# Shaping an antibody against the molybdopterin synthase catalytic subunit

How does an antibody hold a surface where oily side chains, charges and exposed backbone lie close together? Covering the oily parts is generally favorable, but any polar group buried along the way needs a partner to replace the water it loses. This site on the molybdopterin synthase catalytic subunit from Pentapetalae poses that problem. All structures and binding effects described here are computed, not measured.

Target sequence: MNSEDKTLVEIVDENKQIELAKYINYVSAPQAGAIATFSGTTRDTFEGKTVVELRYEAYVPMAIRNLKSICSSARSSWDLHSIAVAHRVGLVPVGETSVFISVSATHRADALDACKFLIDEL

Starting heavy-chain and light-chain variable domains: VH: EVQLVQSGAEVKKPGASVKVSCKASGYVFLWNYMHWVRQAPGQGLEWIGGINPFNGETFYRRKFQGRVTMTADTSTSTVYMELSSLRSEDTAVYYCARTTLFFIYVFNYWGQGTLVTVSS VL: DVQVTQSPSSLSASVGDRVTITCRSSQSALDSNGNNLLSWYLHKPGKAPQLLIYEADDHRSGVPDRFSGSGSGTDFTLTISSLQPEDFATYYCQQYRDGTFTFGQGTKVEIK

A model of the two together, with the target as the first chain:
Amino acid sequence: MNSEDKTLVEIVDENKQIELAKYINYVSAPQAGAIATFSGTTRDTFEGKTVVELRYEAYVPMAIRNLKSICSSARSSWDLHSIAVAHRVGLVPVGETSVFISVSATHRADALDACKFLIDEL
Amino acid sequence: EVQLVQSGAEVKKPGASVKVSCKASGYVFLWNYMHWVRQAPGQGLEWIGGINPFNGETFYRRKFQGRVTMTADTSTSTVYMELSSLRSEDTAVYYCARTTLFFIYVFNYWGQGTLVTVSS
Amino acid sequence: DVQVTQSPSSLSASVGDRVTITCRSSQSALDSNGNNLLSWYLHKPGKAPQLLIYEADDHRSGVPDRFSGSGSGTDFTLTISSLQPEDFATYYCQQYRDGTFTFGQGTKVEIK
Repeated sequence: MNSEDKTLVEIVDENKQIELAKYINYVSAPQAGAIATFSGTTRDTFEGKTVVELRYEAYVPMAIRNLKSICSSARSSWDLHSIAVAHRVGLVPVGETSVFISVSATHRADALDACKFLIDEL
Repeated sequence: EVQLVQSGAEVKKPGASVKVSCKASGYVFLWNYMHWVRQAPGQGLEWIGGINPFNGETFYRRKFQGRVTMTADTSTSTVYMELSSLRSEDTAVYYCARTTLFFIYVFNYWGQGTLVTVSS
Repeated sequence: DVQVTQSPSSLSASVGDRVTITCRSSQSALDSNGNNLLSWYLHKPGKAPQLLIYEADDHRSGVPDRFSGSGSGTDFTLTISSLQPEDFATYYCQQYRDGTFTFGQGTKVEIK
């Protein structure tokens, strides 16, 4: 068990873009040999049905708790250094980043596998 | 952990309606679409429709249009499916299933299933 | 209307066997970005379906490497390279197109 759980979960205001470098820098460390990242964009699907607007300001503490729980599940499966997850709220236009995940680990396989787990489980 | 817990088994007569619930926990309810899929005895899986719990928008397979209604209750993190004018061929196990936030075309979590039996 | 047909409907196999299941659709699964919106599920009696593969060849996290998906457009294959005892189940492919989810009729893999 890592007693110094370095996990950052942030909810980004609708009027702001997710600043990717912030989350990459958060997970960076000399002892971490690999960083895996994922940028989820709002995309037009087959029929243009994916305009996502997330309204959860009344639920922000619960949303953060739930996201941290999923991150903890990733740590139970892989040997990780740091995790950062940023999720933007409100109407996110097609092509803009709605979620950013950054994971660091000593070994690239752990970072990549945990990042994929987070993508698949959100 | 993500969980989808459905209401219990139902026995109905032809012409009646049934309402099945699916309570979600372990994730942010409003972020993910919820769908319903059924399996009749000896048959494969059949998609019925889905709902965006954020705005209540619904998507129904044409076959069920006019007989199915899906709703979401944000305060309880629960989705409902109501199927009316029941017939014997509606006898099936009904599953709720969640898509991911990013991949709306795949079901990554499923409820335990609810058996609905329609018999005269 | 999209129609999705699996082949075979059932098969018998032994632990260690290589198993191949095919899925054919009446309409292409490719989206405008070139992604195949075709997924594979495992379903055991009394249990909920489990996602194995999405976008034709991508594993859900935690799915063993013995499962592989391939194909594009209208023709897809699920391969189990060395069948294990826990793999005896019914397998479904599922296509997404034009707001509709369509499952194949299923392939039952039984112990020989």

Numbering runs sequentially along each chain, without an antibody numbering scheme. At the start, the third heavy-chain binding loop, CDR-H3, meets target F38, G40 and I119 through L122, while light-chain CDR-L2 lies against the helix carrying target K116, D120 and E121. Each design is made from, and compared with, the best so far, called the parent.

## Light-chain L to S at position 30

What happens when a CDR-L1 leucine becomes a small, polar serine? The design scores below the parent. The leucine has no consistent target contact, yet with serine the antibody cannot be placed reliably. The contacts do not explain this, and leucine stays.

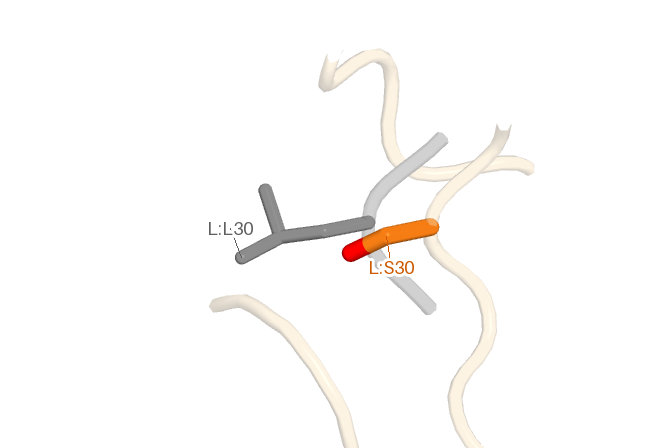
Light-chain L to S at position 30, with no target residue near enough to draw; close-ups show old side chains in gray, new ones in orange and target residues in blue. Throughout, dashed lines are the polar contacts of just the one model drawn; the description keeps to bonds found in a majority of the models.

## Heavy-chain T to N at position 100

How does an amide compare with threonine's hydroxyl in CDR-H3? The substitution is predicted to strengthen binding. Threonine only grazes target D120 and L122, whereas asparagine hydrogen-bonds to the backbone of target I119, D120 and L122. Heavy-chain N108 also gains a bond to the target L122 backbone. The amide's longer reach probably lets it satisfy these exposed polar groups. This design becomes the parent.

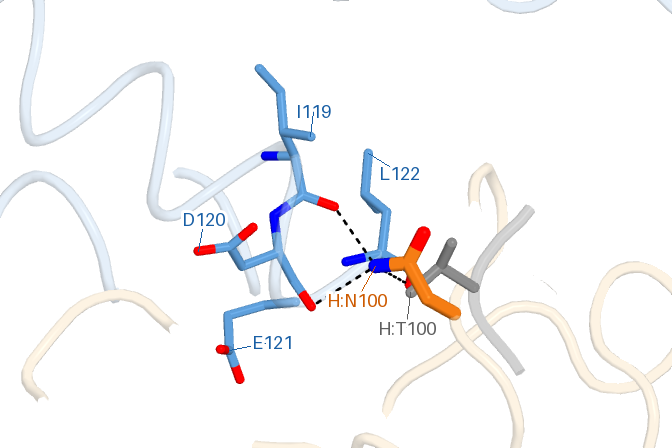
Heavy-chain T to N at position 100, with target I119, D120, E121 and L122.

## Heavy-chain N to G at position 108

Can glycine stand in for an asparagine later in the same loop? The modelled interface deteriorates sharply. Asparagine hydrogen-bonds to the backbone of target D120 and L122, and the glycine design has no dependable binding geometry. Losing the amide and loosening the loop may both contribute. Asparagine is kept.

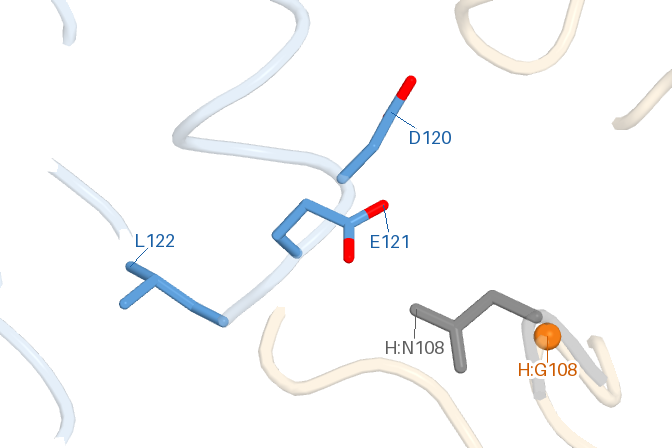
Heavy-chain N to G at position 108, with target D120, E121 and L122.

## Heavy-chain L to I at position 101

Does it matter where this CDR-H3 side chain branches? The predicted effect is negative. Both residues rest against target L122 and share a backbone hydrogen bond with it. Isoleucine adds contacts with target Y56 and H87, and light-chain D58 regains a salt bridge to target K116 seen at the start. These gains leave the result unexplained, though branching nearer the backbone might strain the loop. Leucine remains.

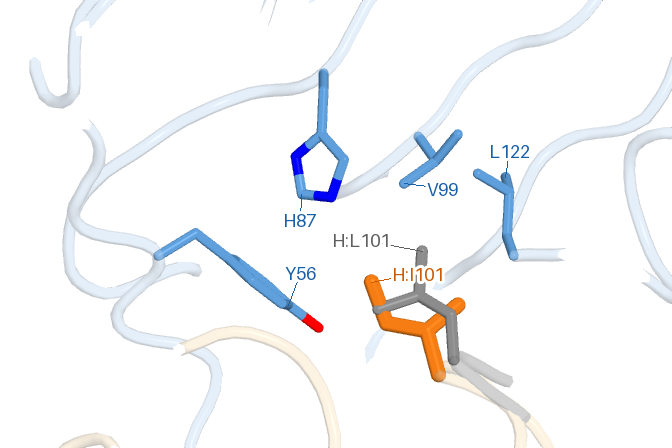
Heavy-chain L to I at position 101, with target Y56, H87, V99 and L122.

## Heavy-chain G to N at position 26 and F to M at position 102

What if CDR-H1 gains an amide while CDR-H3 trades a ring for a flexible chain? The pair is predicted to destabilize the complex greatly. In the parent, the glycine skims target N66 and I70, and the phenylalanine nestles among target F38, G40, V99, I119 and L122. The new design's placement is uncertain. Losing the ring from that hydrophobic patch is a plausible cause, but neither substitution is tested alone. Both are dropped.

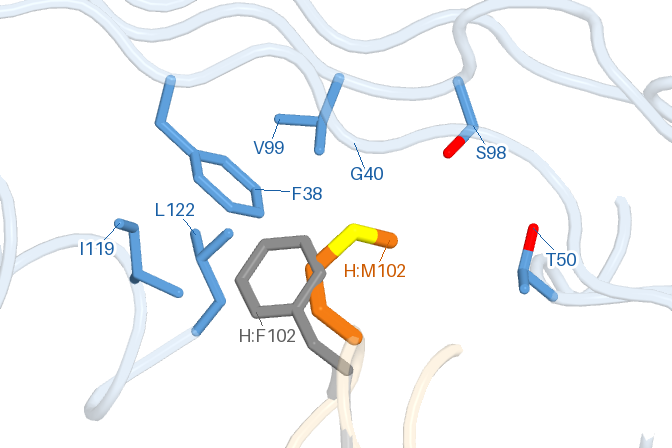
Heavy-chain F to M at position 102, with target residues including F38, G40, V99, I119 and L122.

## Light-chain H to E at position 59

What does a negative charge do at this CDR-L2 position? The design scores about level with the parent. Histidine and glutamate both hydrogen-bond to target K116 through their own backbone, which may explain the indifference. The parent is unchanged.

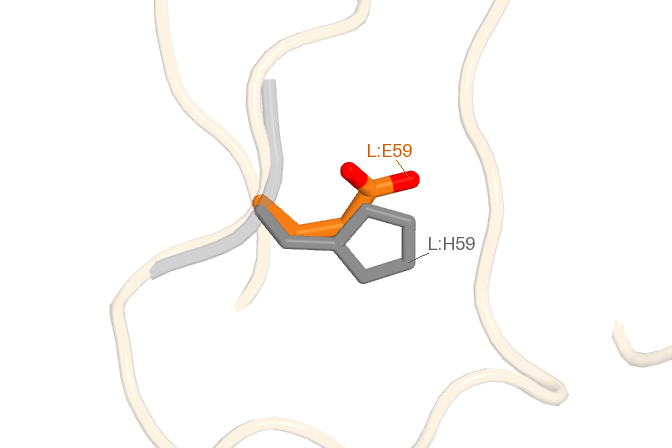
Light-chain H to E at position 59, with no target residue close enough to show.

## Heavy-chain L to R at position 101

How does a long, charged arginine fare in place of the CDR-H3 leucine? It is predicted to weaken binding. Leucine lies against target L122 and bonds to its backbone, while arginine leaves the arrangement of the complex in doubt. Since isoleucine also falls short, leucine's shape may matter as well as its hydrophobicity. Arginine is not carried forward.

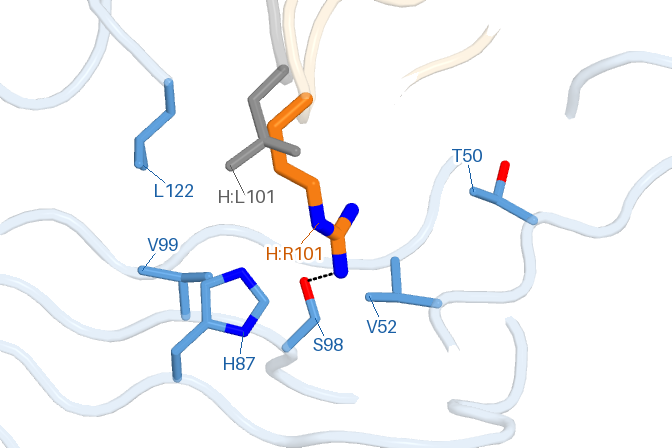
Heavy-chain L to R at position 101, with target residues including V52, H87, V99 and L122.

## Heavy-chain I to E at position 104 and light-chain H to R at position 59

What follows from adding an acid to CDR-H3 and a base to CDR-L2? The modelled interface improves. The isoleucine brushes target E47, whereas the glutamate has no lasting target contact, and the arginine keeps histidine's backbone bond to target K116. Elsewhere, heavy-chain W31 gains contact with target I11, and light-chain D58 forms its salt bridge with target K116. The benefit may be indirect and cannot be assigned to either substitution. Both enter the parent.

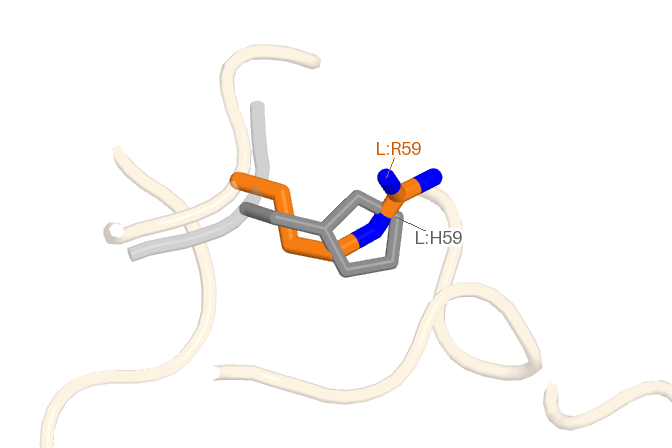
Light-chain H to R at position 59, with no target residue within drawing range.

## Heavy-chain N to H at position 32

How does a histidine ring compare with an amide in CDR-H1? The design scores above the parent and replaces it. The asparagine, hydrogen-bonded to the target L122 backbone at the start, makes only glancing contact with that residue in the parent, and histidine does likewise. Heavy-chain F54 also loses contact with target R55, so the contacts offer no clear reason for the gain.

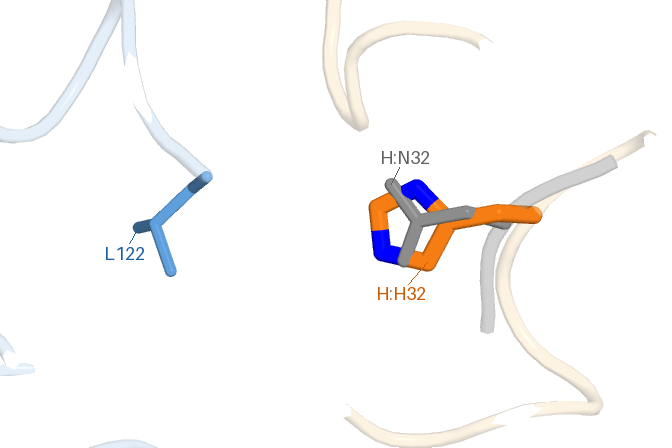
Heavy-chain N to H at position 32, with target L122.

## Heavy-chain Y to Q at position 27

Can glutamine take the place of a CDR-H1 tyrosine? The predicted effect is negative. Either residue hydrogen-bonds to target N66 through its own backbone, so that contact does not explain the difference. The ring may help support the loop, and tyrosine is retained.

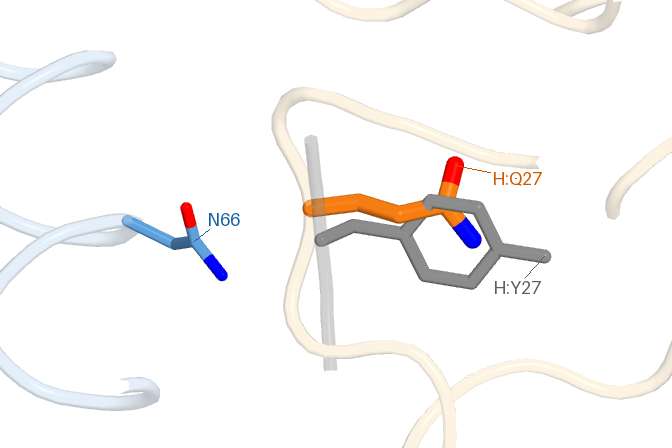
Heavy-chain Y to Q at position 27, with target N66.

## Heavy-chain H to D at position 32

What if the new CDR-H1 histidine becomes aspartate? The design scores far below the parent. Histidine lightly touches target L122, but aspartate yields no trustworthy model of the complex. Unlike asparagine or histidine, it brings a negative charge toward the stretch containing target D120 and E121, so repulsion is a reasonable inference. Histidine stays.

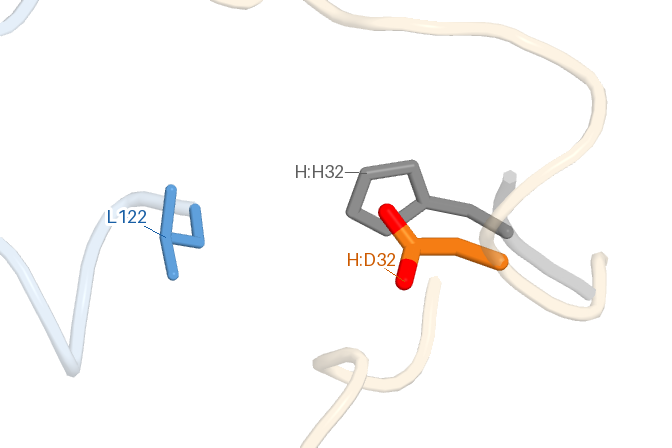
Heavy-chain H to D at position 32, with target L122.

## Heavy-chain Y to N at position 109

How does a shorter polar residue serve at the end of CDR-H3? It is predicted to weaken binding substantially. Tyrosine both lies against target E121 and hydrogen-bonds to it, while asparagine hardly reaches it. The ring probably supplies the necessary length and surface, and the parent keeps it.

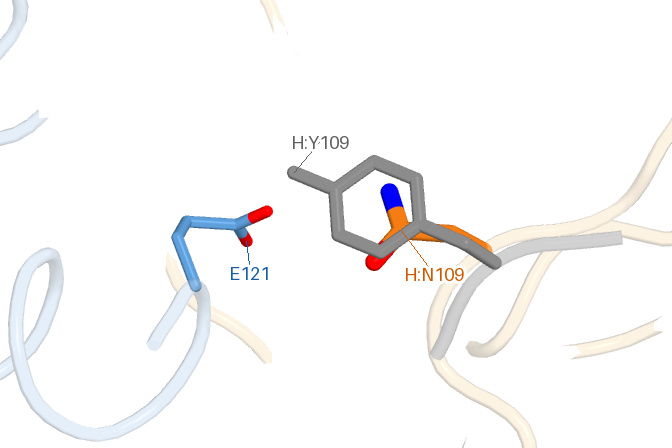
Heavy-chain Y to N at position 109, with target E121.

## Light-chain S to F at position 61

What happens when a small CDR-L2 residue becomes a large aromatic one? The modelled interface deteriorates. Serine sits against target K116, F117 and D120, and its backbone bonds to D120. Phenylalanine preserves these contacts and adds target W78 and D113, while heavy-chain F54 regains target R55. The added contacts do not account for the decline, although covering charged groups with a ring may be costly. Serine remains.

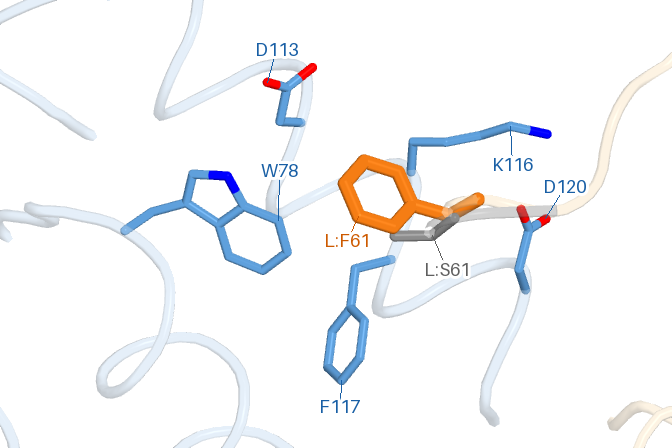
Light-chain S to F at position 61, with target W78, D113, K116, F117 and D120.

## Light-chain R to H at position 60

Can histidine do the work of this CDR-L2 arginine? The substitution is predicted to destabilize the complex severely. Arginine leans on target D120 and forms a salt bridge with target E121. Histidine still meets D120 and bonds to its backbone, but the bridge disappears, as does the contact between light-chain S61 and target K116. Histidine is probably too short and too weakly charged, so arginine is kept.

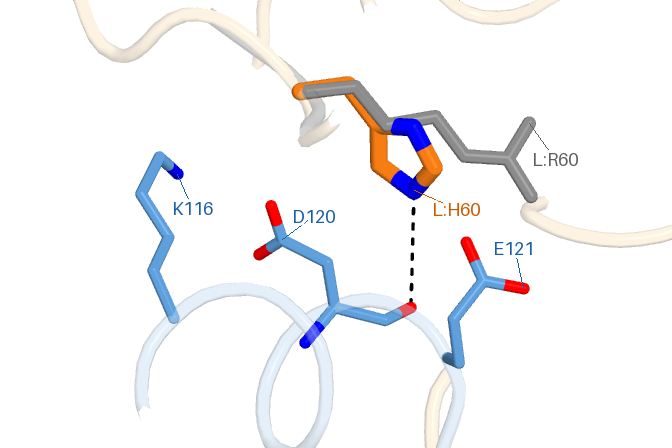
Light-chain R to H at position 60, with target K116, D120 and E121.

## The resulting design and what the target favors

The best design combines heavy-chain T to N at position 100, I to E at position 104 and N to H at position 32 with light-chain H to R at position 59. It scores far above the start, and its interface is predicted with moderate confidence.

Final sequences: VH: EVQLVQSGAEVKKPGASVKVSCKASGYVFLWHYMHWVRQAPGQGLEWIGGINPFNGETFYRRKFQGRVTMTADTSTSTVYMELSSLRSEDTAVYYCARTNLFFEYVFNYWGQGTLVTVSS VL: DVQVTQSPSSLSASVGDRVTITCRSSQSALDSNGNNLLSWYLHKPGKAPQLLIYEADDRRSGVPDRFSGSGSGTDFTLTISSLQPEDFATYYCQQYRDGTFTFGQGTKVEIK

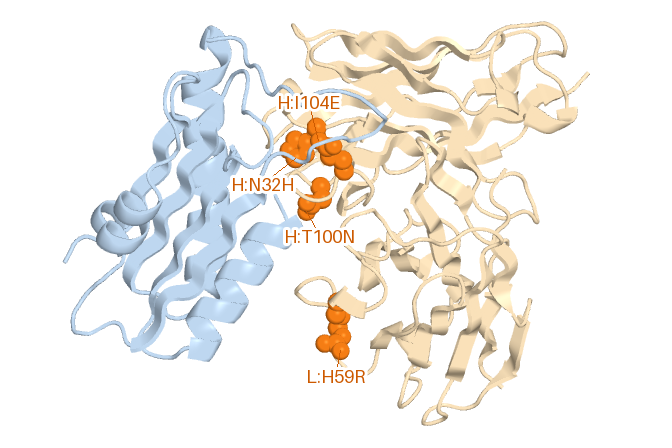
The whole final complex, with the target pale blue, the antibody pale orange and side chains that differ from the start as orange spheres.

The predictions favor a binder centered on target K116 through L122. Amides at heavy-chain N100 and N108 satisfy the backbone there, alongside heavy-chain R98. Heavy-chain L101 suits target L122, and heavy-chain F102 covers the neighboring hydrophobic patch, although its own contribution is not isolated. Target E121 is best served by the long, positive light-chain R60 and the ring and hydroxyl of heavy-chain Y109.

Around this core, the predictions favor heavy-chain Y27 and H32, light-chain L30 and a small light-chain S61, while light-chain position 59 appears to tolerate either charge. They disfavor an acid at heavy-chain position 32, isoleucine or arginine at heavy-chain position 101, and shortening the side chains that reach the target's backbone or E121. Extra contact alone is no guarantee of stronger predicted binding.